Client: The target is an Lrp/AsnC ligand binding domain-containing protein from an unclassified Mesorhizobium.

Target sequence: MGGIISIRVEVVLDRHRLEDQRHFETAIQQIQENLDCWAIGGRIDYLMRVSSPSMAAYQDFMEELLQAGLGIEQYYSL

Starting nanobody, numbered sequentially: EVQLQASGGGLVQAGGSLRLSCAASGRTSSLKIMAWFRQAPGKEREFVTAISLRLGLTSYTDSVKGRFTISRDNAKNTVYLEMNSLKPEDTAVYYCATTRKAANFNDDIRGKMDYWGQGTQVTVSS

Consultant: Every structure and binding outcome here is computed rather than measured.

Client: How would you tag the binder swap N106Y: better, worse or a tie?

Consultant: Far better, by prediction. In CDR3, N106 hydrogen bonds to the backbone of the target's G69. Tyrosine gives up that bond and packs against the target's H23, G69 and L70. The likely gain is that a broad aromatic ring covers surface a small amide cannot. This candidate becomes the incumbent.

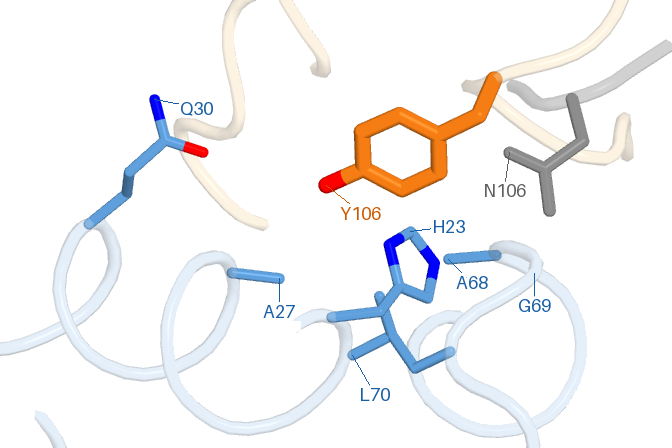
N106Y near the target's H23, G69 and L70, with the old side chain gray, the new one orange and target residues blue. Each close-up shows one of several predicted models, with close polar atoms joined by dashes; the text follows the consensus of the predictions, so the two can differ.

Client: Is S52G+A103V expected to bind more strongly or more weakly than the incumbent?

Consultant: Much more weakly, with no reliable binding pose. S52 in CDR2 only grazes the target's E64, and A103 in CDR3 only grazes its Q67 and A68, so the contacts don't explain it. Glycine might loosen one loop, or branched valine restrict the other.

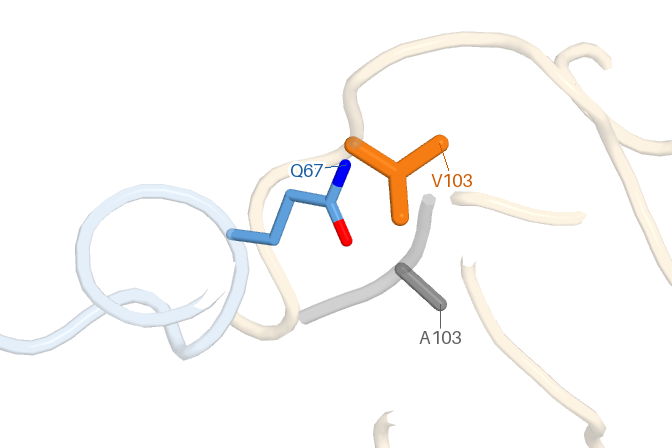
A103V beside the target's Q67.

Client: Does L55R+A102G outperform the incumbent?

Consultant: No, it is predicted to underperform badly, without settling into a pose. L55 in CDR2 rests on the target's F61, E64 and L65, a largely greasy helical patch where arginine's charge is probably costly to bury. Glycine also removes the methyl group that A102 lays against the target's Q67, so either swap could be responsible.

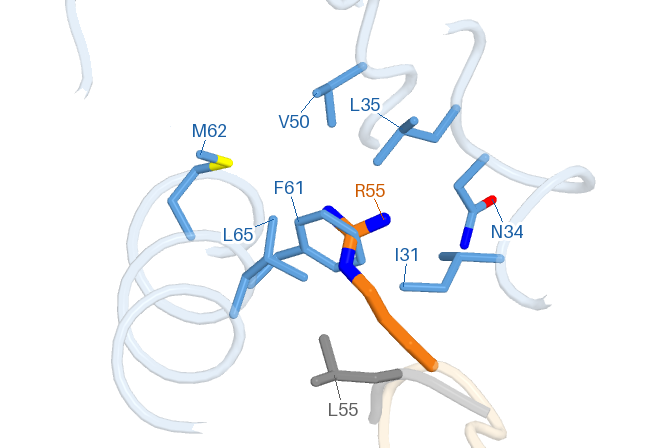
L55R, overlaid on the earlier pose, near the target's I31, F61 and L65.

Client: Does N104D+Y106D hurt or help binding?

Consultant: It hurts greatly in the prediction, and no dependable pose emerges. The binder's N104 packs against the target's G69, and Y106 against H23, G69 and L70. The pair removes the ring and brings negative charges to an uncharged target loop, which plausibly cannot compensate for the water they must shed.

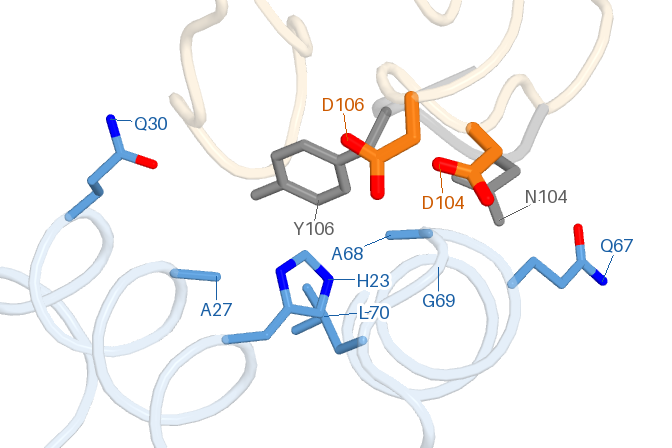
N104D+Y106D, overlaid on the earlier pose, near the target's H23, G69 and L70.

Client: Does L57Y+Y106K make the binder less effective?

Consultant: Yes, far less effective as modelled, with no trustworthy pose. L57 in CDR2 nestles against the target's A27, Q30 and I31, where tyrosine may be too bulky. Meanwhile lysine replaces the flat ring at 106 with a flexible, charged chain. The effects can't be separated.

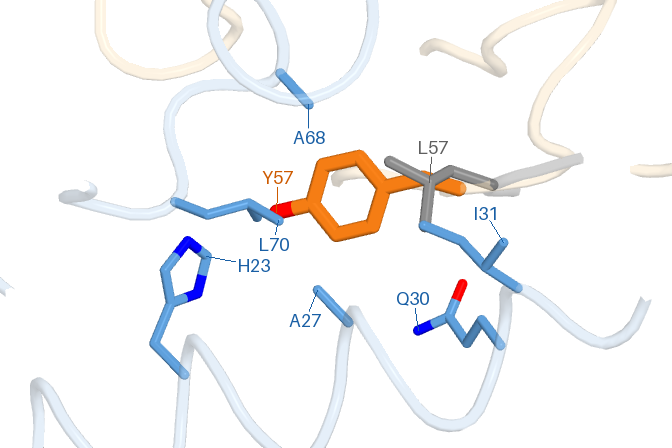
L57Y near the target's A27, Q30 and I31.

Client: Better, worse or a tie for L55F+A103D?

Consultant: Better, as predicted. F55 keeps leucine's contacts with the target's F61, E64 and L65 and also reaches I31, while D103 only brushes Q67. The binder's N104 gains a backbone-to-backbone hydrogen bond with the target's Q67, although L57 loses its packing on Q30, A102 on Q67 and Y106 on L70. Fuller hydrophobic coverage or a better seated CDR3 could explain the gain. Both swaps join N106Y in the incumbent.

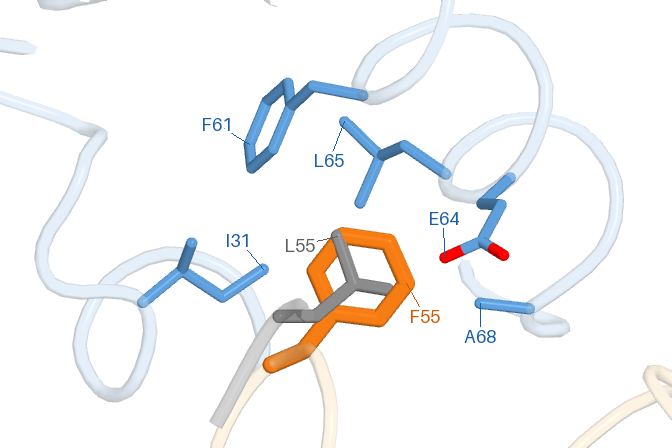
L55F near the target's I31, F61, E64 and L65.

Client: Would L57I+G111Q be a stronger binder or a weaker one?

Consultant: A far weaker one is predicted, and its placement is uncertain. L57 packs on the target's A27 and I31, and isoleucine moves the branch closer to the backbone, which may spoil that fit. G111 in CDR3 has no lasting target contact, so any harm from glutamine would probably come through loop shape.

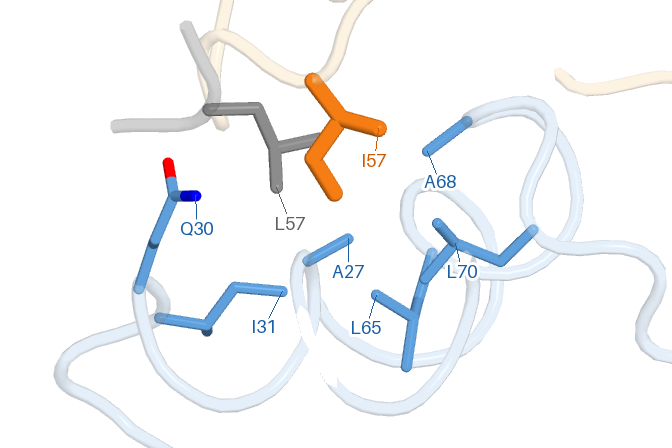
L57I near the target's A27, I31 and L70.

Client: Does D107E+G111Q beat the incumbent?

Consultant: No, it is expected to bind less well. Neither CDR3 position touches the target consistently, before or after, so the contacts offer no explanation. The longer side chains may alter how the loop folds.

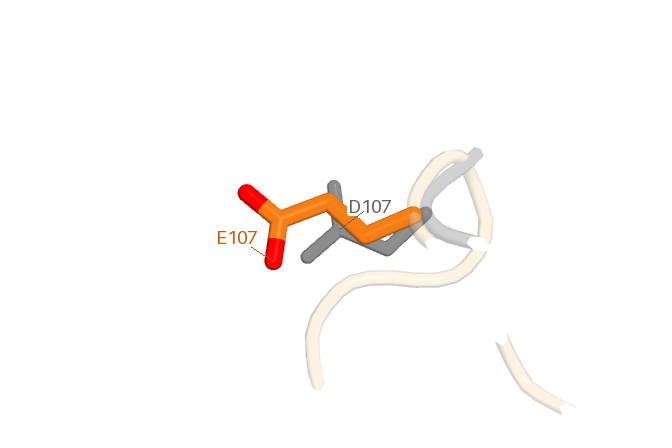
D107E, with no target residue close enough to be drawn.

Client: Is L31I+L57I a help or a hindrance?

Consultant: A large hindrance, by prediction. The binder's position 31, in CDR1, makes no steady contact either way. I57 keeps the target's A27 and I31 and adds L70, but the pose shifts. In CDR3, N104 and F105 lose their backbone hydrogen bonds to the target's Q67 and A68, and Y106 leaves G69. The extra packing seems a poor trade for that pairing.

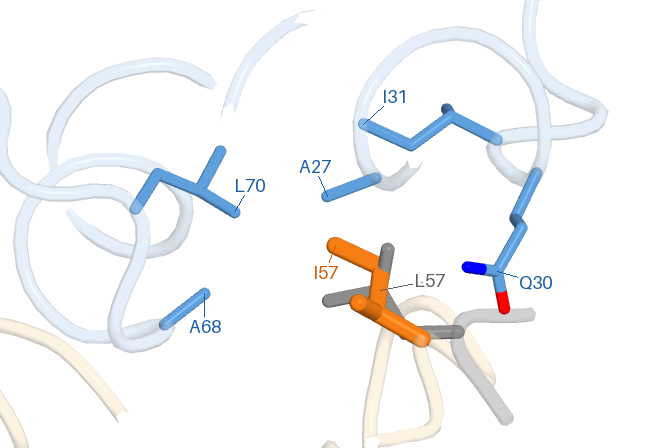
L57I near the target's A27, I31, A68 and L70.

Client: Is the binder less effective with R54Y+Y106A?

Consultant: Yes, much less in the prediction, which finds no convincing pose. R54 in CDR2 packs on the target's F61 and E64 and forms a salt bridge with E64, which neutral tyrosine cannot do. Alanine at 106 strips away the ring that meets the target's H23 and G69. Either loss could be costly.

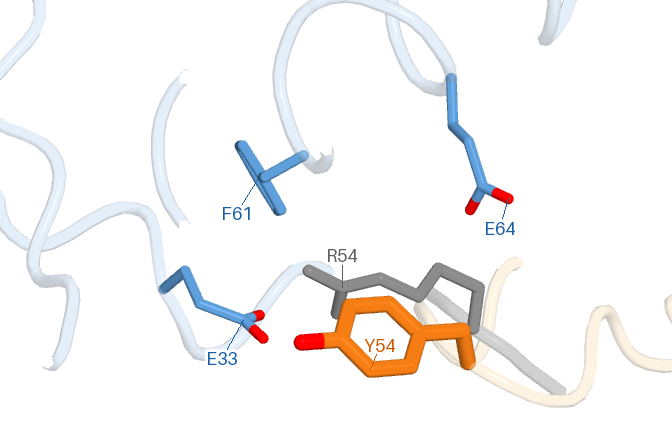
R54Y, overlaid on the earlier pose, near the target's E33, F61 and E64.

Client: Which tag fits R54K+Y106F: better, worse or tie?

Consultant: Far worse as computed, again without a reliable pose. Lysine keeps the charge that faces the target's E64 but lacks arginine's flat, hydrogen-bonding head. Phenylalanine keeps the ring near the target's H23 but lacks the hydroxyl. At least one of these details seems to matter, though the pair doesn't reveal which.

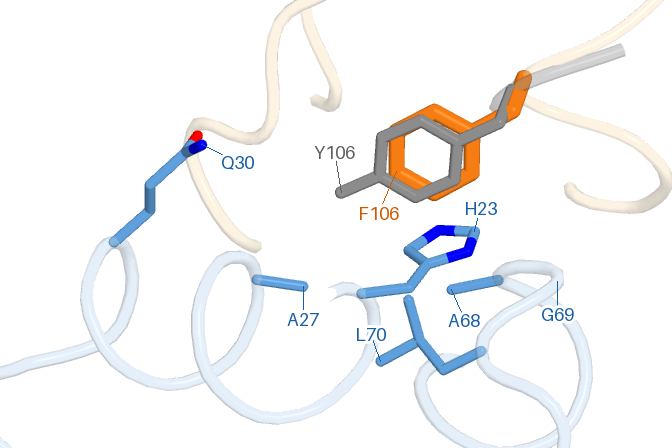
Y106F near the target's H23, Q30 and G69.

Client: Stronger or weaker with G56N+N104I?

Consultant: The predicted binding is far weaker. Position 56 in CDR2 just skims the target's Q30 with either residue. I104 loses the backbone bond to the target's Q67 and only grazes A68, F105 loses its bond to A68, and Y106 leaves H23 and G69. New packing, of L57 on the target's Q30, A102 on Q67 and F105 on H23, doesn't compensate. Branched isoleucine may distort CDR3, but losing the flexible glycine could also contribute.

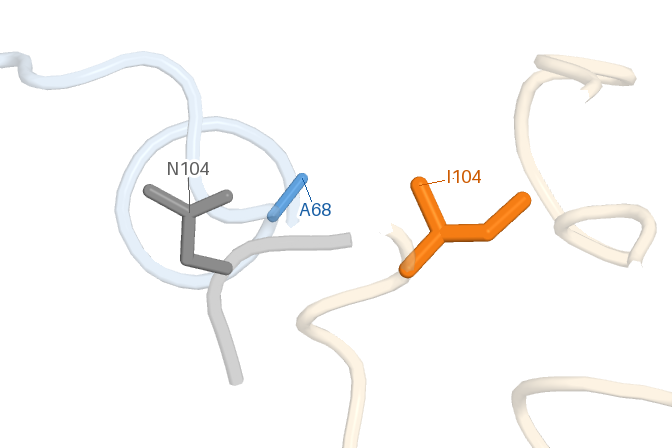
N104I beside the target's A68, with the old binder overlaid on the new pose.

Client: Does L57I alone outperform the incumbent?

Consultant: No, it is predicted to fall far short. Isoleucine again adds the target's L70 to A27 and I31, and again N104 and F105 lose their backbone bonds to the target's Q67 and A68. This swap is therefore damaging by itself. Since leucine and isoleucine are the same size, shape is the likely cause, with the moved branch perhaps nudging the target's loop away from CDR3.

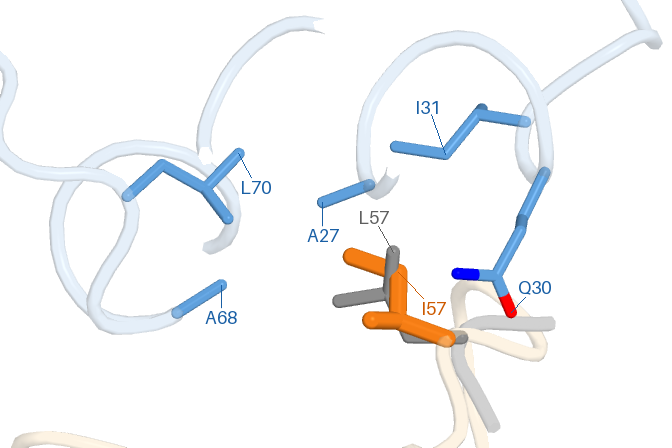
L57I near the target's A27, Q30, I31 and L70.

Client: Does F55L+T58Y hurt or help?

Consultant: It helps, in the prediction. Restored L55 gives up the target's I31 but holds F61, E64 and L65. In CDR2, Y58 keeps threonine's backbone hydrogen bond to the target's Q30 and exchanges the side-chain bond for packing. Y106 leaves the target's G69, packs on A27 and L70, and now hydrogen bonds to Q30. The tyrosines may work together around that glutamine, though neither swap is tested alone. The incumbent now carries T58Y+A103D+N106Y.

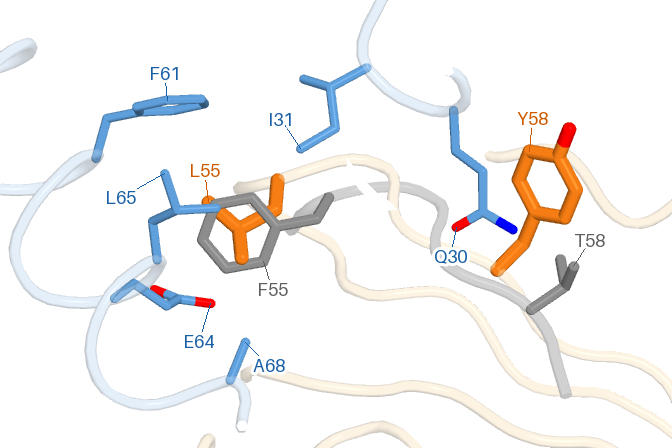
F55L+T58Y near the target's Q30, I31, F61, E64 and L65.

Client: Does Y58F+Y106Q leave the binder less effective?

Consultant: Yes, the expected loss is large, and no credible pose is found. Phenylalanine could in principle keep Y58's backbone bond and packing on the target's Q30. Glutamine can hydrogen bond, but hardly replaces Y106's ring against the target's H23, A27 and L70. That makes 106 the likelier cause, without clearing 58.

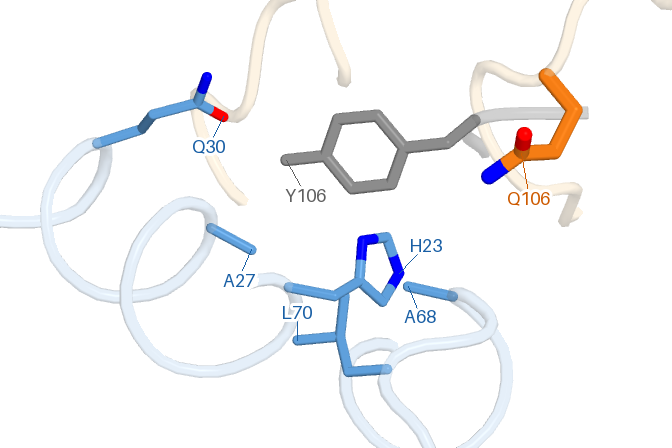
Y106Q, overlaid on the earlier pose, near the target's H23, A27, Q30 and L70.

Client: How do you tag L55W+F105Y: better, worse or tie?

Consultant: Far worse by prediction, with the pose unresolved. The patch formed by the target's F61, E64 and L65 accepts leucine and phenylalanine, but tryptophan may overfill it. F105 bonds to the target's A68 through its backbone, so the contacts don't show why an added hydroxyl would matter.

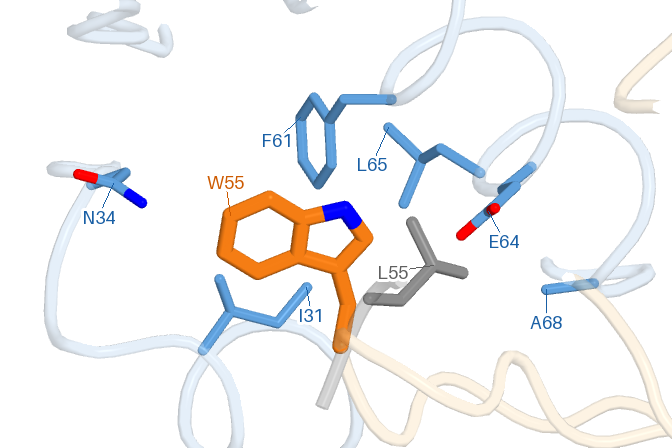
L55W near the target's I31, F61, E64 and L65.

Client: Is L55V+F105L the stronger binder or the weaker?

Consultant: The weaker by far, as modelled. V55 still meets the target's F61, E64 and L65, but L105 loses the backbone bond to A68, and Y106 loses its packing on A27 and its bond to Q30. L57 picks up the target's Q30 and L70, and A102 picks up Q67, without making up the difference. The smaller side chains may let the loops settle differently, weakening CDR3's hold.

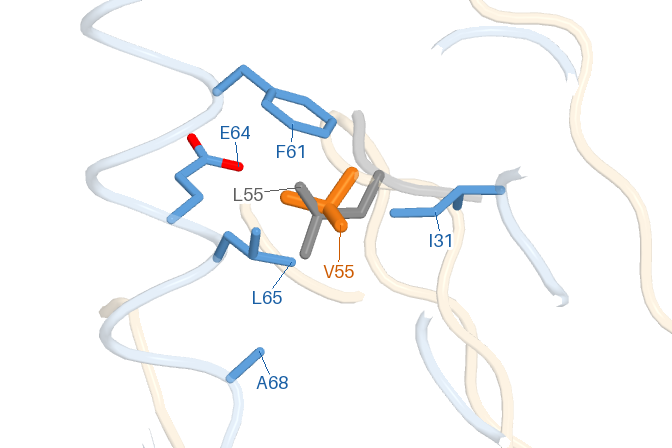
L55V near the target's F61, E64 and L65.

Client: Does Y58Q+D103S do better than the incumbent?

Consultant: No, it is predicted to do worse. Q58 keeps the backbone bond to the target's Q30 but no longer packs on it, while S103 only brushes Q67 and A68. F105 gains packing on the target's A68, but A102 loses E64, and Y106 loses A27 and its bond to Q30. This fits the idea that a ring at 58 supports Y106, though D103S may share the blame.

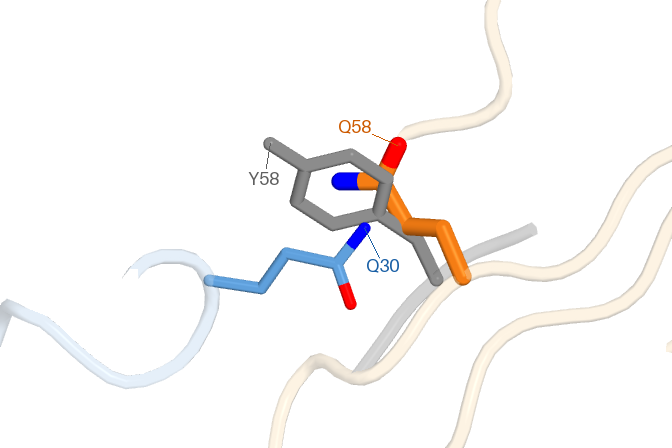
Y58Q beside the target's Q30.

Client: Which design comes out best overall?

Consultant: The one carrying T58Y+A103D+N106Y. It is predicted to bind far better than the starting nanobody, and its modelled interface is a confident one.

Final sequence: EVQLQASGGGLVQAGGSLRLSCAASGRTSSLKIMAWFRQAPGKEREFVTAISLRLGLYSYTDSVKGRFTISRDNAKNTVYLEMNSLKPEDTAVYYCATTRKADNFYDDIRGKMDYWGQGTQVTVSS

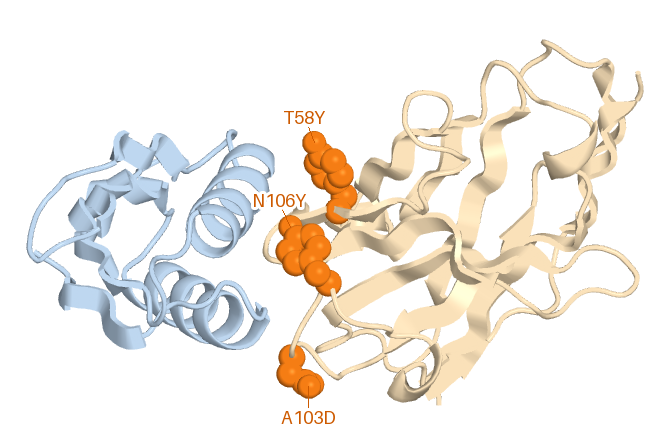
The final complex, with the target pale blue, the binder pale orange and side chains that differ from the start as orange spheres.

Client: What does this target want from a binder?

Consultant: The predictions favor positive charges facing its acidic residues: the binder's K32 and R54 form salt bridges with the target's E64, and framework R72 with E33. They favor medium-sized hydrophobic side chains in CDR2, with leucine or phenylalanine at 55 against the target's F61 and L65, and leucine at 57 against A27 and I31.

They also favor tyrosine at 106, covering the target's H23, A27 and L70 and bonding to Q30, with another tyrosine at 58 packing on Q30. CDR3 should keep a shape that lets the backbone of N104 and F105 pair with the target's Q67 and A68. Aspartate is accommodated at 103, though its own contribution is unclear.

The clearest thing to avoid is isoleucine at 57. Replacing R54, N104, F105 or Y106, or putting arginine, tryptophan or valine at 55, also looks risky, although that evidence comes from paired swaps. Throughout, added packing fails to pay off in the predictions when it costs CDR3 its backbone pairing.